# Designing a minibinder for a Lentzea DUF3558 domain-containing protein

The target was a DUF3558 domain-containing protein from Lentzea.

Target sequence: MAFATVVSGCSAEVAGQANAPAESGLDLSKFADDPCRLFTGEELNSQDEFNTPKLKDTSQGPACFWDPKAMTRPAYLITFSTKETFEELKKKARKGETFRETMVAGHPAFVSNIGDGQGTCDTTISASGGDAVEVRITTNFRAEPEYPIACDLSEKLAGRVVEKLKA

Starting binder sequence: MSDGTIRVRVRVTINEDRALVEVDATTPDGEEYVHHVEPRPGDTVTVELPEEVFGQDRVVEVDVPAVGDVRETTDFTIPLN

Folding the sequences together gives this model.
């Protein structure tokens, strides 16, 4: 059986697999244009109460707003950006005072704010097809512990968004 | 209340086609409320200061410049009563 061992390395010139596999792009279609389905208010922060989440149309795409009943607590806004691409959003965001590139659970992302990121900040995650998900946290009282760490909180929530999109 | 005034600082930052308006209001007792909004350059923004903190509905109106690359700060006061 001399021929049984000959093989075959030659046929495995596997083009297209020369690199380690990239993460698949995040698929937003699971939530059907409704980012309000990503979380209940309790899932966002179990120690807070929220008004009914509001689905909004924005210039970037559909968004959900979780407004806390207690005005000292953070509000959350998550946007499925289907009308501007991740790269377009990044190009604009680089001009802001606060900007850094990062990875969120293996997906390209950036943290940004036009200003200093105190009290409000976004983390934006690359999605399939050049789309993006923007995750914004806003808090309105300087004395609250979340105020100076809004950027870190938005990045942490972005990781939870990725978990929900992959689940 | 000693002075009985609300101190307000409005900061406007415009970077090409994006704007940020911050309205920072402080009670005589030192409680600070900061509202952030991202309007379009050239908009007029109306910010309601919450009655729960400031004793009645109070409104700050901000005209956002239409030109790019703006960083402006305006300070003023509102009587508490």
């Amino acid at each position: 059986m001399a021929f049984a061992t000959v093989v075959s390395g030659c046929s495995a010139e596997v083009a297209g697999q020369a690199n380690a596999p990239a993460e698949s792009g995040l698929d937003l279609s699971k939530f059907a244009d409704d980012p309000c389905r990503l979380f209940t208010g309790e899932e966002l922060n179990s120690q807070d109460e929220f008004n009914t989440p509001k689905l909004k149309d924005t210039s970037q795409g559909p968004a959900c707003f979780w407004d806390p009943k207690a005005m000292t607590r953070p509000a959350y806004l998550i946007t499925f950006s289907t009308k501007e691409t991740f790269e377009e959003l990044k190009k604009k965001a680089r001009k802001g005072e606060t900007f850094r590139e990062t990875m969120v659970a293996g997906h390209p992302a950036f943290v940004s704010n036009i200003g200093d990121g105190q009290g409000t900040c976004d983390t934006t995650i690359s999605a399939s097809g050049g789309d993006a998900v923007e995750v914004r946290i806003t808090t309105n009282f300087r004395a609250e512990p979340e105020y100076p760490i809004a950027c870190d909180l938005s990045e942490k929530l972005a990781g939870r968004v990725v978990e929900k999109l992959k689940a | 209340m000693s002075d009985g005034t609300i101190r307000v600082r409005v900061r406007v930052t415009i970077n090409e086609d994006r704007a940020l308006v911050e309205v920072d209001a402080t009670t005589p007792d030192g409680e600070e409320y900061v509202h952030h909004v991202e309007p379009r350059p050239g908009d007029t923004v109306t910010v309601e200061l919450p009655e729960e903190v400031f004793g009645q509905d109070r409104v700050v109106e901000v005209d956002v410049p239409a030109v790019g690359d703006v960083r402006e700060t305006t300070d003023f006061t509102i009587p508490l009563n």

All structures here were modeled, so every effect on binding should be read as a prediction, not a measurement.

## Strand 2 and the binder's loops

Step 1 was L20A, predicted to be strongly unfavorable for binding. In the parent (the best design so far), L20 on binder strand 2 rested against target I114. With alanine, the binder could no longer be placed reliably, which suggested that this hydrophobic contact needed a longer side chain.

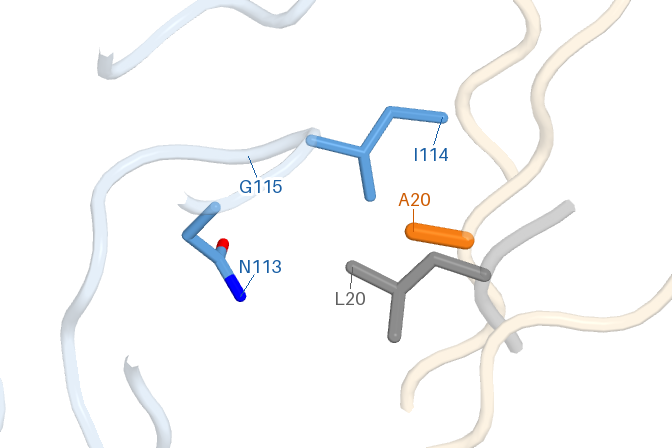
L20A near target N113, I114 and G115, with the old side chain in gray, the new one in orange and target residues in blue. The close-ups each come from a single predicted structure, whose polar contacts are dashed; the text counts only contacts that most of the models share.

Step 2 introduced E52K. Relative to the parent, predicted affinity was sharply lowered. Binder loop residue E52 had lain against target M71, and the variant had no dependable binding mode. Lysine reversed the charge, but a contact with uncharged methionine did not explain so large a loss.

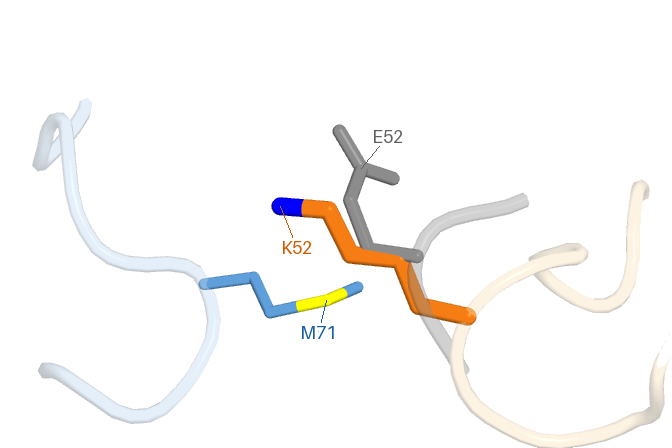
E52K beside target M71.

In step 3, calculations indicated that D17E with A19R strongly disfavored complex formation. Binder D17, in a loop, had formed a salt bridge with target K92, while A19 on strand 2 only grazed target I114. No convincing complex emerged. The longer acid may have misaligned the bridge, or arginine may have crowded the site.

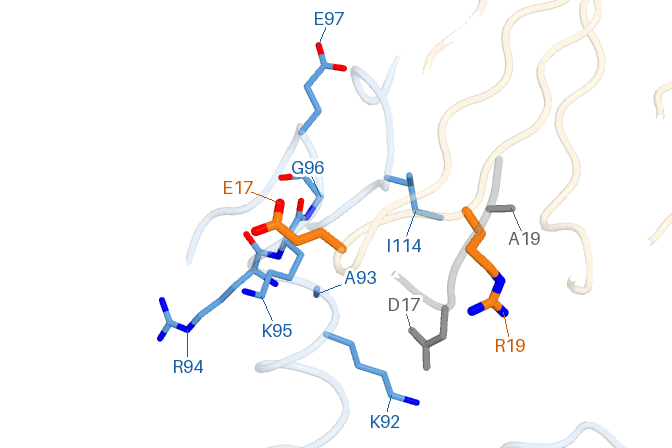
D17E and A19R, overlaid on the parent's pose, near target K92, K95 and I114.

## Strand 3 and the target loop around N140

Step 4 set R11E with V34Y against the parent, and the predicted advantage went to the parent by far. Binder R11, on strand 1, had no lasting target contact. V34, on strand 3, had hydrogen-bonded backbone to backbone with target N140 and nestled against target R142 and Y147. The variant's placement was uncertain. Tyrosine was plausibly too bulky, although the charge reversal could also have contributed.

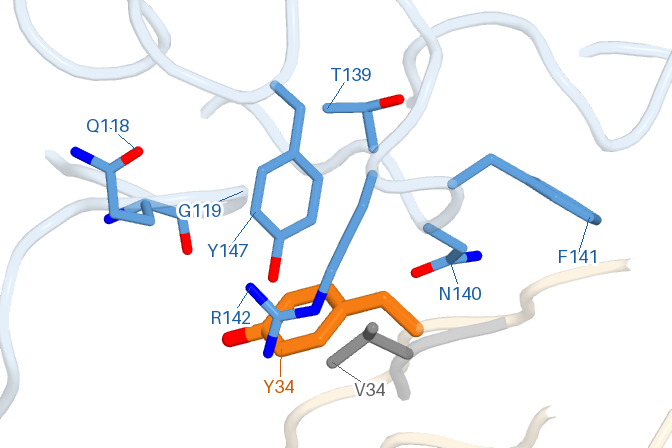
V34Y, overlaid on the parent's pose, near target N140, R142 and Y147.

Step 5, Y33I, was modeled as highly unfavorable. Binder Y33 on strand 3 had pressed against target N140 and F141, and isoleucine left no trustworthy pose. A branched aliphatic group was probably a poor substitute for a broad ring beside the target's phenylalanine.

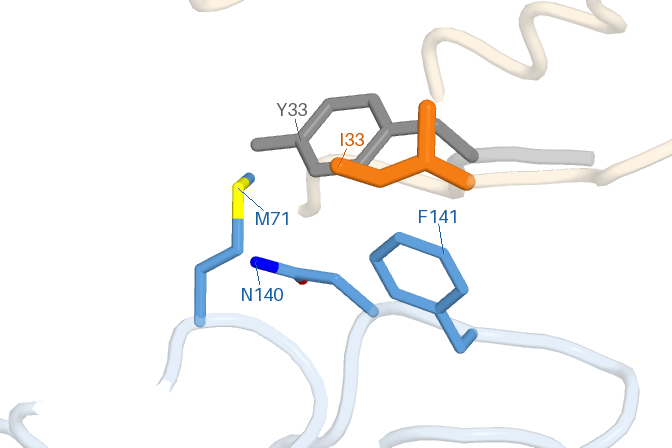
Y33I with target M71, N140 and F141.

Step 6 combined L20D and E32Q, and expected affinity fell steeply. Binder L20 had covered target I114, while E32 on strand 3 had lain along target R142 and formed a salt bridge with it. The model found no reliable arrangement. Either placing a charge against isoleucine or neutralizing the arginine's partner could have been responsible.

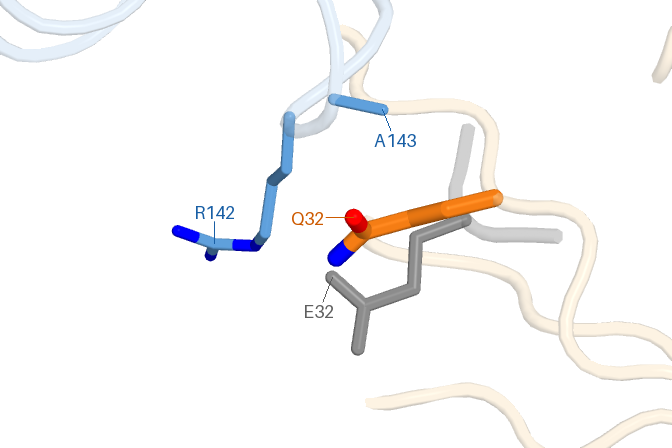
E32Q, overlaid on the parent's pose, beside target R142 and A143.

In step 7, calculations indicated that V34I heavily disfavored the complex. Isoleucine was just one methylene larger than the valine that had sat against target R142 and Y147, yet the binder lost its well-defined pose. This lone edit suggested a tight fit, where extra bulk might disturb the backbone pairing with target N140.

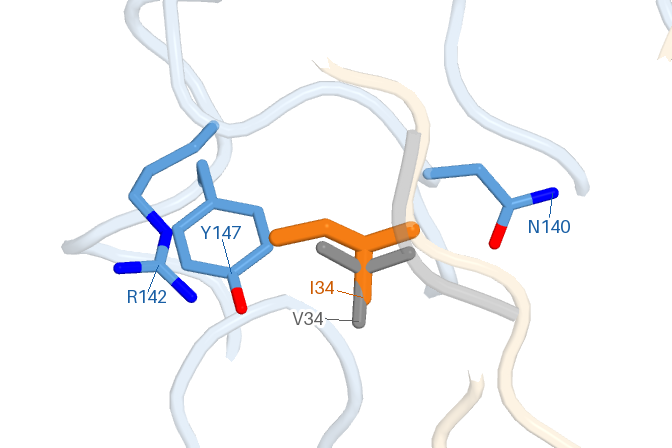
V34I among target N140, R142 and Y147.

## The region facing K95, and strand 3

Step 8 compared R11K plus E16D with the parent, and the predicted advantage went to the variant, which became the new parent. Binder position 11 still made no steady target contact. In the loop, E16 had formed a salt bridge with target K95, which the shorter D16 only brushed. Binder D17 also lost its bridge to target K92, while V34 gained a further backbone hydrogen bond to target N140. These mixed changes did not clearly explain the gain, and neither edit could be credited alone.

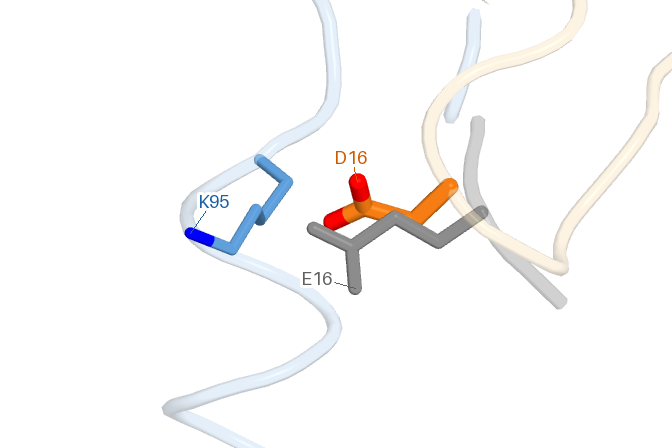
E16D beside target K95.

Step 9, A19G with Y33L, was computed to be unfavorable. Binder G19 grazed target I114 as alanine had, and L33 still met target N140 and F141. Elsewhere, binder R18, E31 and E32 lost their packing against target I114, F141 and R142, respectively. Binder R18 gained a salt bridge to target E134, and D17 regained its bridge to target K92 but approached the like-charged target E84. Losing the ring, or making the strand more flexible with glycine, may have loosened the fit.

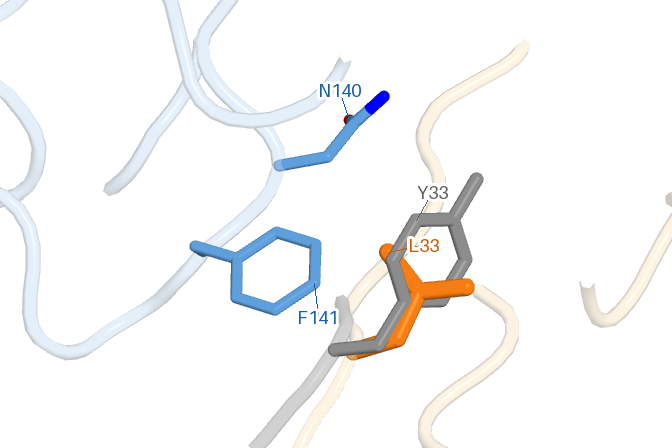
Y33L beside target N140 and F141.

Step 10 paired Y33F with V34E, and predicted affinity was greatly lowered. The parent's contacts with target N140, F141, R142 and Y147 gave way to an uncertain pose. Phenylalanine kept the ring but dropped the hydroxyl, while glutamate put a long, charged group in valine's compact site. The latter seemed the likelier cause, though the edits were not separated.

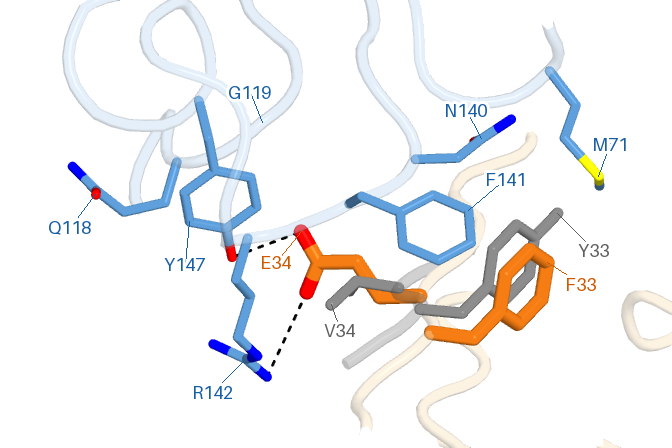
Y33F and V34E near target N140, F141, R142 and Y147.

In step 11, calculations indicated that N15V favored complex formation, and it was carried forward. Binder N15, on strand 1, had touched target K95 and hydrogen-bonded to its backbone. Valine kept only the packing, and a like-charge approach between binder E22 and target D116 disappeared. Valine suits β-strands and can lie against lysine's hydrocarbon stem, which may have outweighed the lost hydrogen bond.

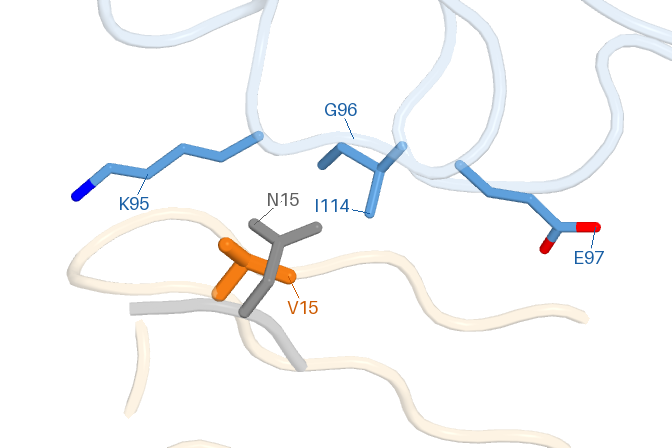
N15V near target K95, G96, E97 and I114.

Step 12 weighed I14V with H35K against the parent; modeled binding favored the variant, and both edits were kept. Binder position 14, on strand 1, had no persistent target contact before or after. Position 35, on strand 3, only skimmed target N140 as either residue. Binder E22 even returned to the vicinity of target D116, so the contacts left this gain unexplained.

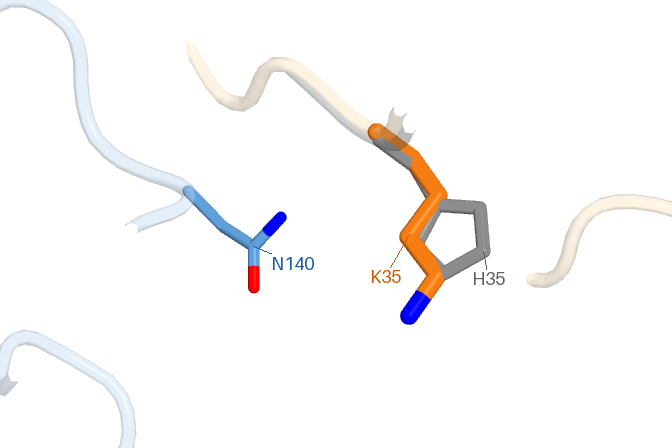
H35K beside target N140.

## The surfaces around I114 and R142

Step 13, R18Y, was predicted to be very unfavorable. In the parent, binder R18 on strand 2 lay against target K92 and I114 and hydrogen-bonded to the K92 backbone. Tyrosine preserved the packing but not that bond, suggesting that arginine's reach and hydrogen-bond donors mattered.

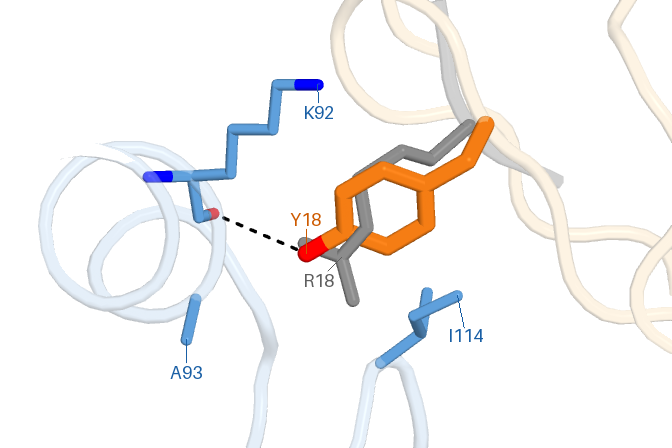
R18Y near target K92, A93 and I114.

Step 14 introduced L20I with E22R, and computed affinity dropped substantially. Binder I20 still contacted target I114. On the same strand, R22 turned the like-charge approach to target D116 into a salt bridge, but now neared the positive target R142. Binder H36 also gained a hydrogen bond to the target Q118 backbone. The new repulsion or isoleucine's different branching may have outweighed both gains.

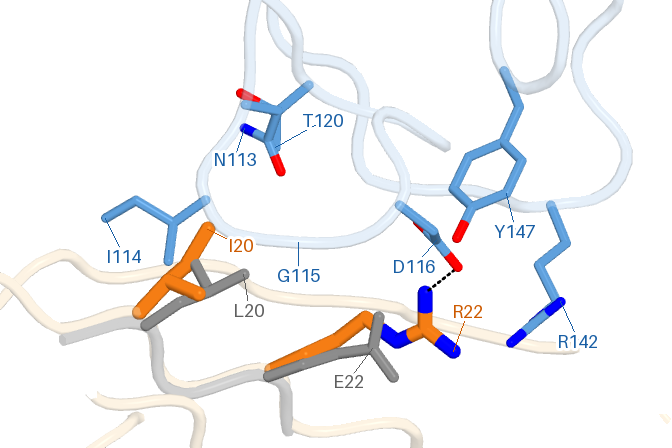
L20I and E22R near target I114, D116 and R142.

In step 15, calculations indicated that V34S with V53W severely disfavored the complex. Binder V34 had fitted against target R142 and Y147, and loop residue V53 against target F141. The variant settled into no credible pose. Serine may have underfilled one site, or tryptophan overfilled the other.

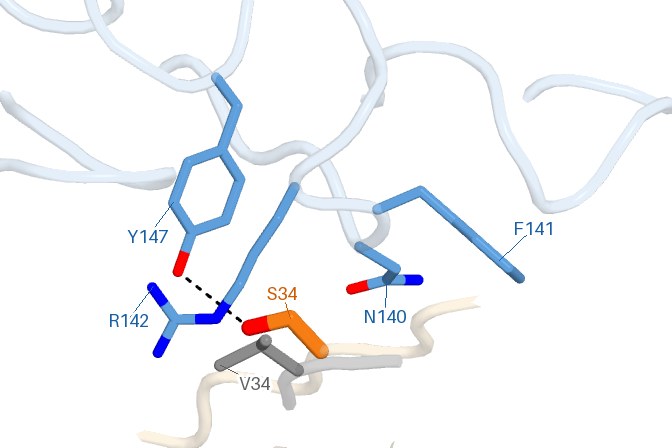
V34S among target N140, F141, R142 and Y147.

Step 16 matched E32Y plus K35E against the parent, and the parent held the predicted advantage. Binder Y32 retained glutamate's packing and backbone hydrogen bond with target R142 but could not form its salt bridge. Binder E35 gained a hydrogen bond to target N140, and H36 one to the target Q118 backbone. These perhaps failed to repay the lost charge pair.

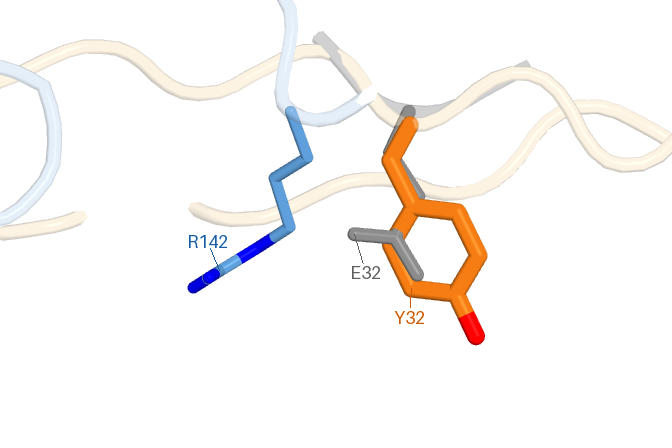
E32Y beside target R142.

## The interface as a whole

The best design came from step 12 and carried R11K, I14V, N15V, E16D and H35K. It was predicted to bind far better than the start, with a confidently modeled interface. In that model, binder D16 and D17 did form salt bridges with target K95 and K92, respectively.

Final binder sequence: MSDGTIRVRVKVTVVDDRALVEVDATTPDGEEYVKHVEPRPGDTVTVELPEEVFGQDRVVEVDVPAVGDVRETTDFTIPLN

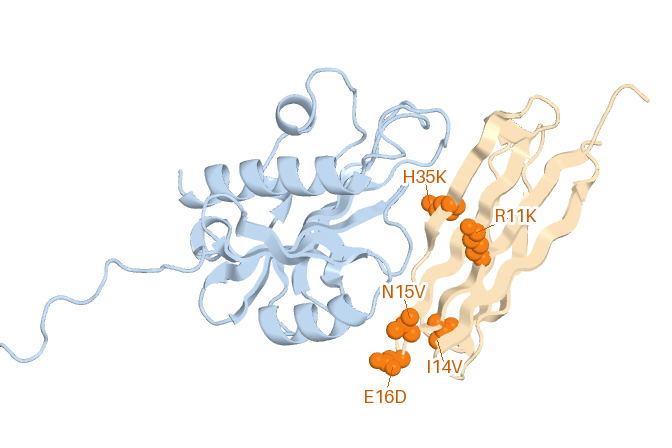
The final complex, with the target in pale blue, the binder in pale orange and side chains that differ from the start as orange spheres.

For this target, the predictions favored a binder strand paired through its backbone with target N140 and R142. Binder position 34 was best left as valine, since every variant that replaced it lost its pose, even with isoleucine as the only edit. Aromatic Y33 was preferred against target F141, and acidic E32 beside target R142, although the evidence for E32 came only from paired edits.

Around target I114, the models favored binder L20 for hydrophobic cover and R18 for reaching the target K92 backbone. Target K95 suited the small, nonpolar binder V15. Acidic binder residues 16, 17, 24 and 38 complemented the target's lysines and arginines, though D24 and E38 were never varied.

The predictions argued against resizing V34, shrinking L20, putting aliphatic residues in place of Y33, replacing R18 with tyrosine and making E52 a lysine. They also cautioned against judging an edit by a new salt bridge or hydrogen bond, since several variants gained one and were still expected to bind less well.